Q: The target is the NS3 protease (peptidase S29) domain of the hepatitis C virus genotype 3a polyprotein: APITAYAQQTRGLLGTIVTSLTGRDKNVVTGEVQVLSTATQTFLGTTVGGVIWTVYHGAGSRTLAGAKHPALQMYTNVDQDLVGWPAPPGAKSLEPCACGSSDLYLVTRDADVIPARRRGDSTASLLSPRPLACLKGSSGGPVMCPSGHVAGIFRAAVCTRGVAKSLQFIPVETLSTQARSP

The starting design is a 63-residue minibinder: MKENFAVDELEELKERFGDDYEAIIEFLRKLAEENPEDAEDLNFLMEIVYNEFVSDEPYVMEF

Structure prediction before any mutation:
């Protein structure tokens, strides 16, 4: 069955990062992030460059439900755990990060913002370890830089004793490489 | 699902069943059968239980 997607109303991702950093209002709804559903699970999609990107382990080869017809995947890369569909009308695109900052922020399914420190091309340590439930349903969501741009797509966490300590993400450069080789 | 579901539930299961992995998995499997609306959350918990009981080593979990 096609994946259904819903855009959420947001304060904007920069506002989200500022609010989290200052300790003010933590209610975050992003229009640039889609909640994706299959019959068995929910997860996230992140819109960059007019494409909704998500994880293959959540979406498989599924189409995305559309107004008239399901949209076929433009990009399917099992090895990188990455798929992409054309973004539907109304979805806003995020910009790829160009700033090089190692200070990163995961935006979760529940609209929490989790600070992390980049450790490699596709990994980041959480500043504070988090229970796994805090991350449930968040694969496909954005890992953001301080400028409010996308550094990567969240896919997995390294865990022990029910606590996530680091993130694995698909770097935004992979999205650019994939888009050049459809 | 509660914010701390996985952590609290692991602690409760260990308190209730000790280290009896098979009893824990059977309990959760039966609960998922009886409560289809909670099956996604219970399957998530069973995956955590599996990883926690197989090894003391860190594991990678997809979300």
């Amino acid at each position: 069955a096609p994946i259904t997607a819903y855009a959420q109303q947001t304060r904007g991702l920069l506002g989200t990062i500022v609010t989290s950093l200052t300790g003010r209002d933590k209610n975050v709804v992003t229009g640039e992030v889609q909640v994706l559903s299959t019959a068995t699970q929910t997860f996230l999609g992140t819109t960059v460059g007019g494409v909704i990107w998500t994880v293959y382990h959540g979406a498989g080869s599924r189409t995305l439900a559309g107004a008239k017809h399901p949209a076929l995947q433009m990009y399917t890369n099992v090895d990188q755990d990455l798929v992409g569909w054309p973004a539907p009308p109304g979805a806003k695109s995020l910009e790829p990060c160009a700033c090089g900052s190692s200070d990163l922020y995961l935006v979760t399914r529940d609209a929490d913002v989790i600070p992390a420190r980049r450790r490699g091309d596709s990994t980041a340590s959480l500043l504070s370890p988090r229970p796994l439930a805090c991350l449930k349903g968040s694969s496909g969501g954005p890992v953001m830089c301080p400028s409010g741009h996308v550094a990567g797509i969240f896919r997995a966490a390294v865990c022990t004793r029910g606590v996530a300590k680091s993130l694995q993400f698909i770097p935004v450069e992979t999205l650019s490489t994939q888009a050049r080789s459809p | 699902m509660k914010e701390n579901f996985a952590v609290d539930e692991l602690e409760e299961l260990k308190e209730r069943f000790g280290d009896d992995y098979e009893a824990i998995i059977e309990f959760l499997r039966k609960l998922a059968e009886e409560n289809p609306e909670d099956a996604e959350d219970l399957n998530f918990l069973m995956e955590i239980v599996y990883n926690e009981f197989v090894s003391d080593e860190p594991y990678v979990m997809e979300f």

How does it sit on the target?

A: It has no reliable placement, so its contacts are unknown. All structures and binding effects here are inferred by computation, not observed.

Q: What would you expect the binder mutation N4→S, in helix 1, to do to binding?

A: Probably weaken it. Neither version settles into a clear pose, so contacts cannot say why.

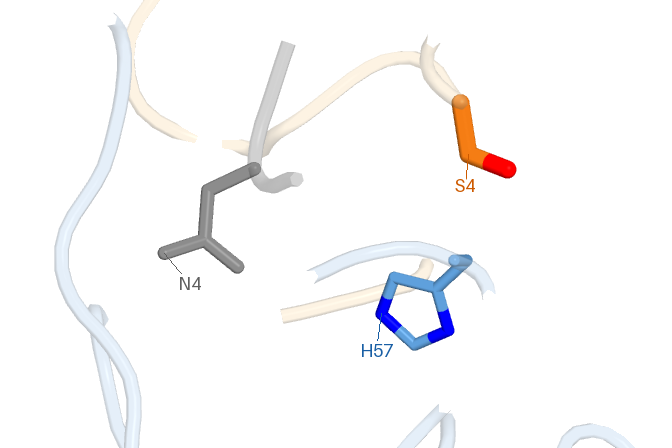
N4→S near target H57, overlaid with the old side chain gray, the new one orange and the target blue. Here and below, any dashes link polar atoms that lie close in one sampled model; only those that persist from model to model count as bonds in the text.

Q: Do E40→D in helix 3, plus E62→G and F63→L in the tail, weaken or strengthen binding?

A: They weaken predicted binding. Placement remains uncertain, and no single mutation can be blamed.

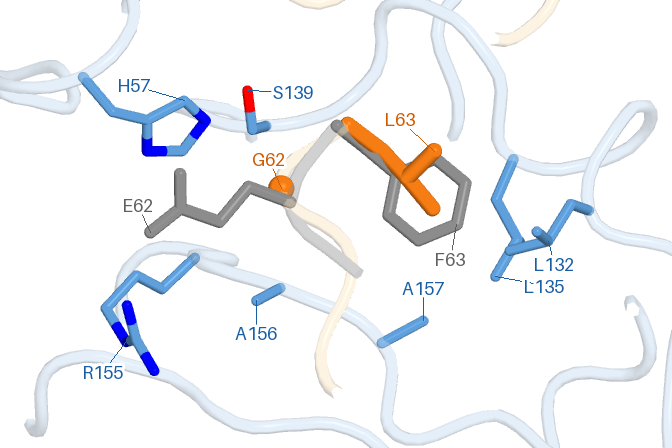
F63→L and E62→G with target H57, L132, L135 and R155.

Q: I'm considering ordering E52→H, in helix 3. Does it bind better or worse than the start?

A: Better, by prediction, and it becomes the best design so far. A defined pose appears, with H52 against target G162. Removing a negative charge may help this helix settle against the target loop.

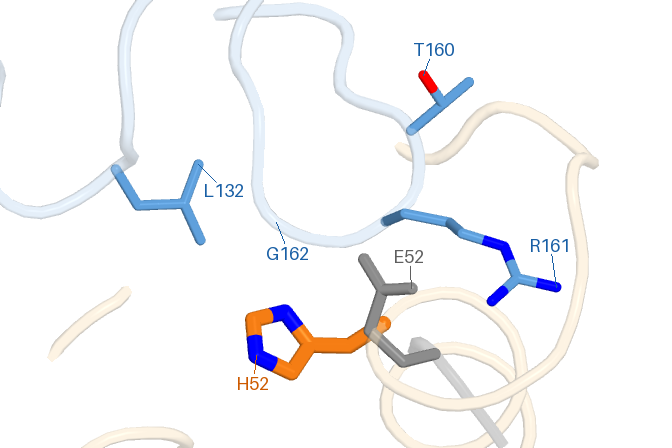
E52→H with target L132, T160, R161 and G162.

Q: True or false: adding V54→Q, where the backbone hydrogen-bonds to target R161, would outperform that design.

A: False, it is expected to underperform. The pose becomes uncertain; perhaps valine helps position the helix end for that bond.

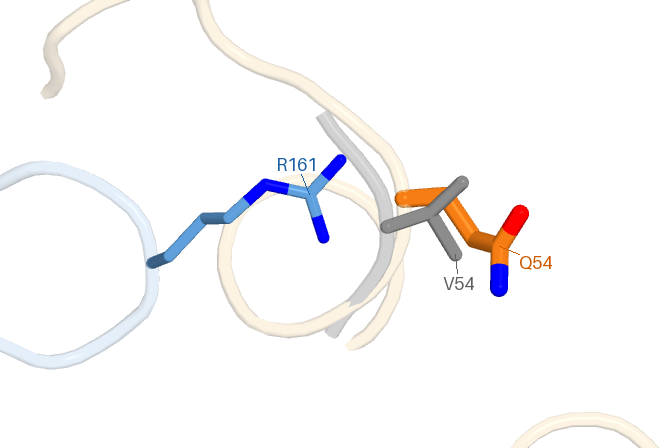
V54→Q with target R161.

Q: Which way does affinity move with S55→L, E57→I and F63→Q? Binder S55 bonds through its backbone to target R161, and E57 grazes target C159 and T160. F63 nestles against target L132, L135, F154 and A157, its backbone bonding to target G137, S138 and S139.

A: Sharply downward in the prediction, with no dependable pose. Losing a hydrophobic anchor at 63 is plausible, though these effects cannot be separated.

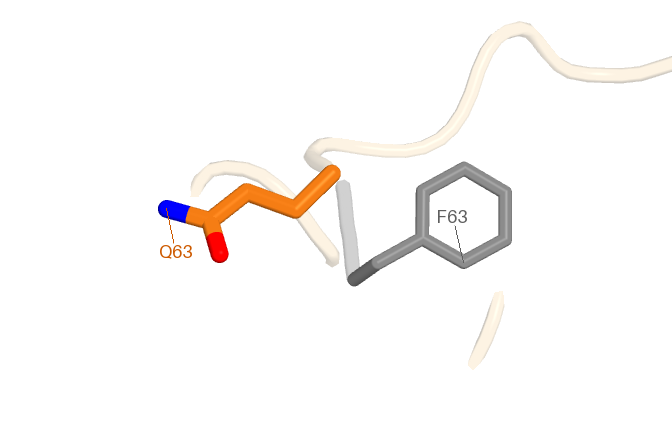
F63→Q, overlaid on the new pose, with no target residue close enough to draw.

Q: What would you expect from H52→N, given that histidine rests on target G162?

A: Probably little change, so H52 stays. N52 touches target L132 and makes backbone bonds with target R161 and G162. Binder M1 gains contacts while V7 and E11 leave target K136, so gains and losses may cancel.

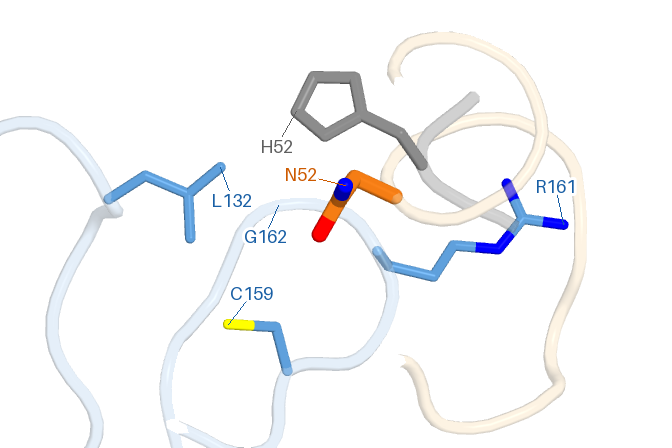
H52→N with target L132, C159, R161 and G162.

Q: Do K2→S, N4→S and F63→L together weaken or strengthen binding? K2 and N4 lack steady contacts, while F63 occupies the pocket by target L132 and F154.

A: They greatly strengthen predicted binding, and all three carry forward. S2 meets target Q41, and S4 brushes target K136 and G137, although E11 loses its salt bridge to target K136. L63 retains target L132 and L135, plus backbone bonds to target G137 and S138. Leucine may fit more easily, but this variant cannot assign credit.

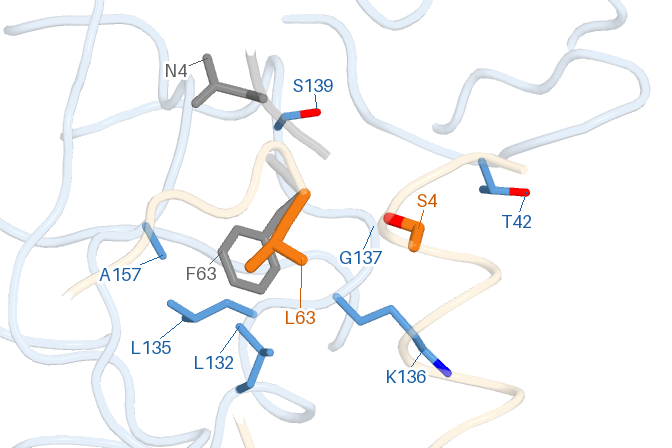
F63→L and N4→S with target L132, L135, K136 and G137.

Q: Would V60→Y, E62→M and L63→M be a better or worse variant to order? V60 skims the target strand around A156, L63 sits in the pocket, and E62 touches target H57 and pairs with target R155.

A: Far worse, as modelled, and the placement is lost. Crowding the strand, removing the salt bridge or reshaping the anchor could each contribute.

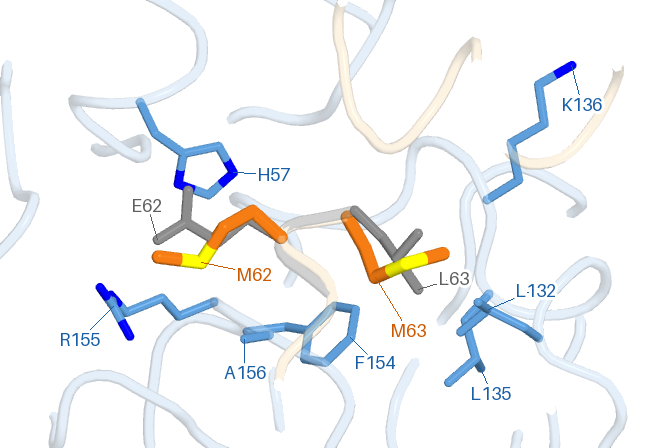
L63→M and E62→M with target H57, L132, F154 and R155.

Q: True or false: S4→D, H52→Q and D56→Q would beat the best design so far. S4 brushes target K136 and G137, H52 meets target G162, and D56 forms a salt bridge with target R161.

A: False, predicted binding falls steeply, leaving no clear pose. Neutral glutamine cannot keep that salt bridge, which is one possible cause among the three mutations.

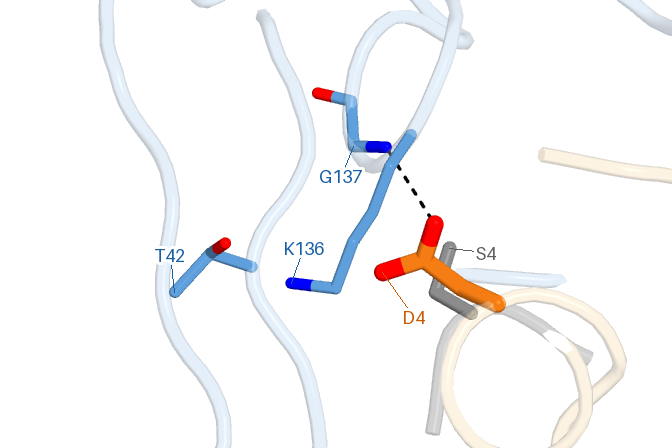
S4→D with target T42, K136 and G137.

Q: Where does affinity go with L63→V, shortening the side chain against target L132 and L135?

A: It is computed to stay about level, so L63 remains. Valine keeps those contacts and the backbone bonds and adds target F154, while binder S2 and M61 each lose a contact. The pocket seems to accept either aliphatic side chain.

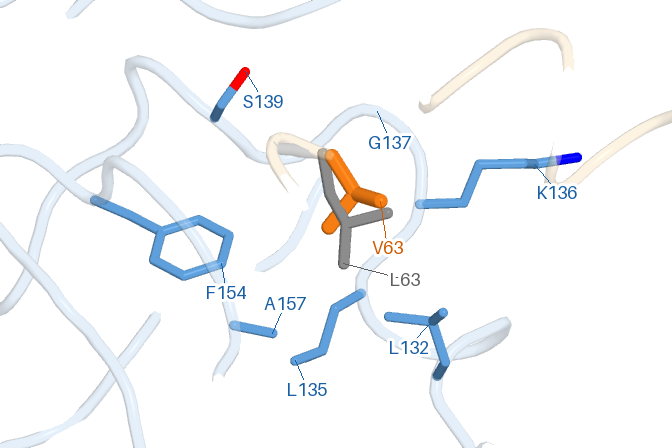
L63→V with target L132, L135, G137 and F154.

Q: What would you expect from D38→S, at a helix 3 position without steady target contact?

A: Probably nothing, and it is not kept. Contacts shift a little elsewhere, but S38 also stays off the target, likely explaining the tie.

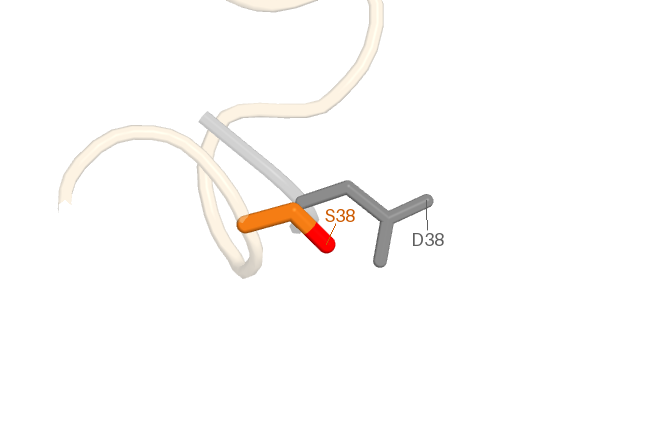
D38→S, with no target residue close enough to draw.

Q: Does E62→T weaken or strengthen binding? The glutamate touches target H57 and pairs with target R155, but lies near the target's negative D81.

A: It weakens modelled binding. T62 keeps target H57 but loses the salt bridge, and binder S2 and V7 lose contacts. Attraction to the arginine apparently outweighs repulsion from the aspartate.

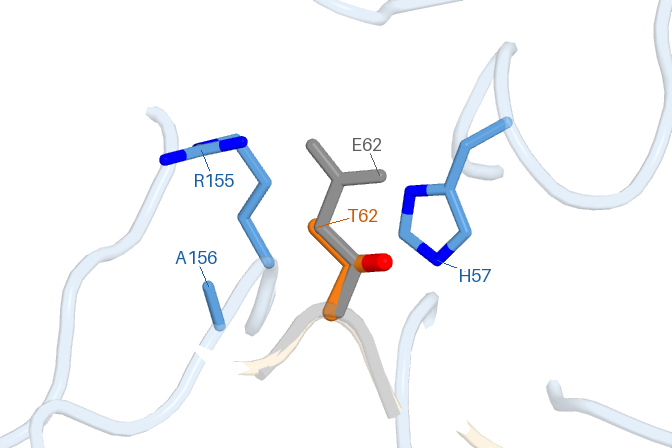
E62→T with target H57, R155 and A156.

Q: If I order S4→W, V7→D and F53→E, is binding better or worse? S4 grazes target K136 and G137, V7 lies against target L132, A133 and K136, and F53's backbone bonds to target R161.

A: Much worse, by prediction, with no trustworthy pose. Charging two hydrophobic positions may disrupt the interface or fold, and tryptophan may crowd its neighbours; their shares are unknown.

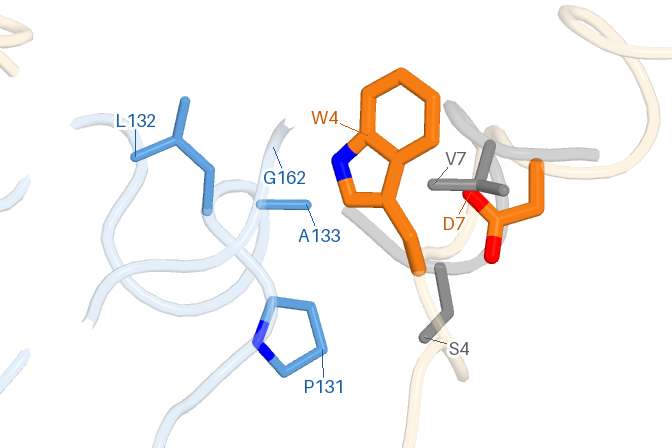
S4→W and V7→D, overlaid on the new pose, with target P131, L132, A133 and G162.

Q: True or false: L63→F, restoring the ring where leucine touches target L132 and L135, would outperform the best design so far.

A: False, it is expected to underperform. F63 adds target F154, A157 and S139, but the binder's other end shifts: S4 and F5 gain contacts, while S2 leaves target Q41, and V7 and D8 lose packing against target K136. The ring may fill the pocket at the expense of the overall fit, suggesting leucine contributes to the earlier triple mutation's gain.

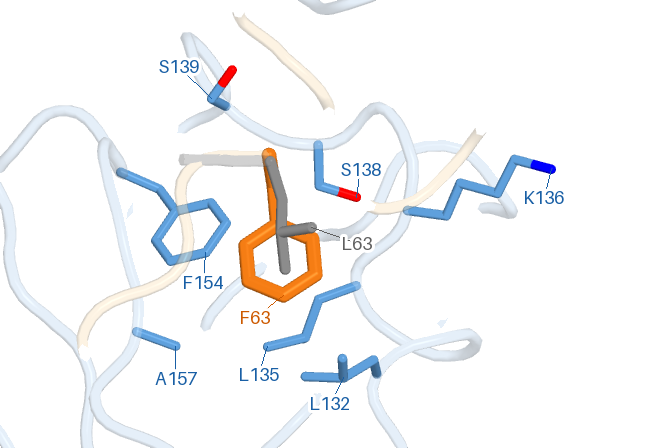
L63→F with target L132, L135, S139, F154 and A157.

Q: Which direction does affinity move with S55→W? This loop serine only just reaches target R161.

A: Downward, in the prediction. W55 merely skims target T160 and R161. Binder M1 and S2 gain hydrogen bonds, but H52 loses packing against target G162, as does Y59 against target C159 and T160. The bulk may dislodge these neighbours.

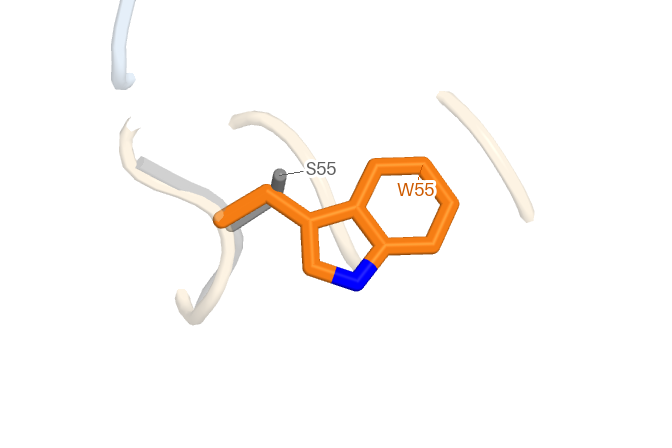
S55→W, with no target residue close enough to draw.

Q: What would you expect from F5→Q, in helix 1, where phenylalanine has no lasting target contact?

A: Probably stronger binding, and it is kept. Q5 rests against target T40 and hydrogen-bonds to its backbone. An amide likely suits this polar loop edge better than a ring that cannot make that bond.

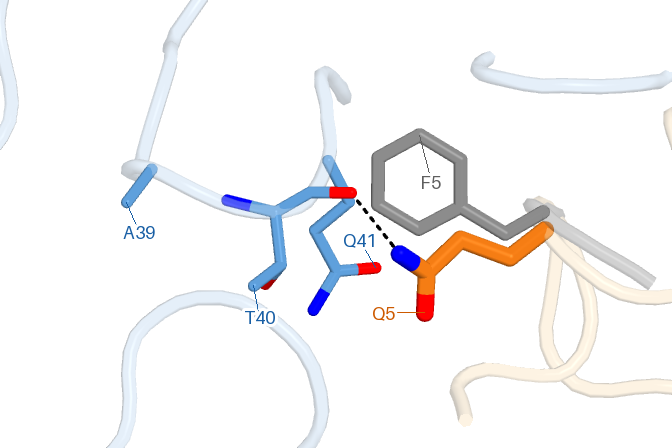
F5→Q with target A39, T40 and Q41.

Q: Which design is best overall?

A: The one carrying K2→S, N4→S, F5→Q, E52→H and F63→L: MSESQAVDELEELKERFGDDYEAIIEFLRKLAEENPEDAEDLNFLMEIVYNHFVSDEPYVMEL

Its predicted binding is far better than the start's, with moderate confidence in the interface.

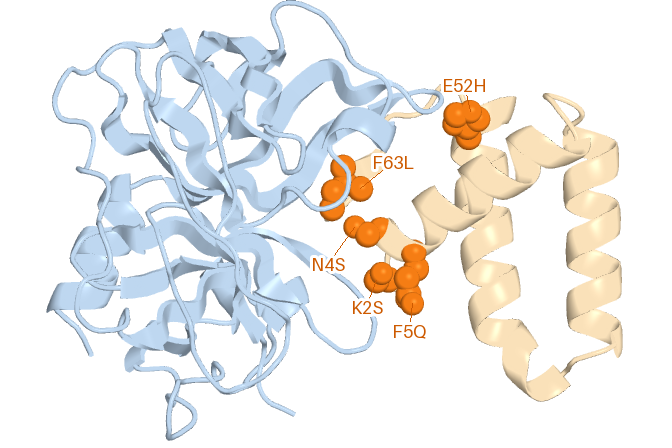
The final complex, with the target pale blue, the binder pale orange and mutated side chains as orange spheres.

Q: What does this target want from a binder?

A: The predictions favor a short strand and tail laid along the target, with binder Y59 and M61 making backbone bonds to target C159 and A157. They favor glutamate at 62 for target R155, and leucine or valine at 63 for target L132 and L135.

In helix 1, they favor glutamine at 5 for target T40, alongside hydrophobic V7 against target L132 and A133 and acidic D8 paired with target K136. Histidine or asparagine suits position 52, while the backbone of binder residues 53 to 55 and acidic D56 hold target R161. The roles of V7, D8, D56, Y59 and M61 rest on modelled contacts, since none is mutated alone.

The predictions disfavor threonine at 62, glutamine at 54 and bulky rings at 55 or 63, even where a ring adds local contacts.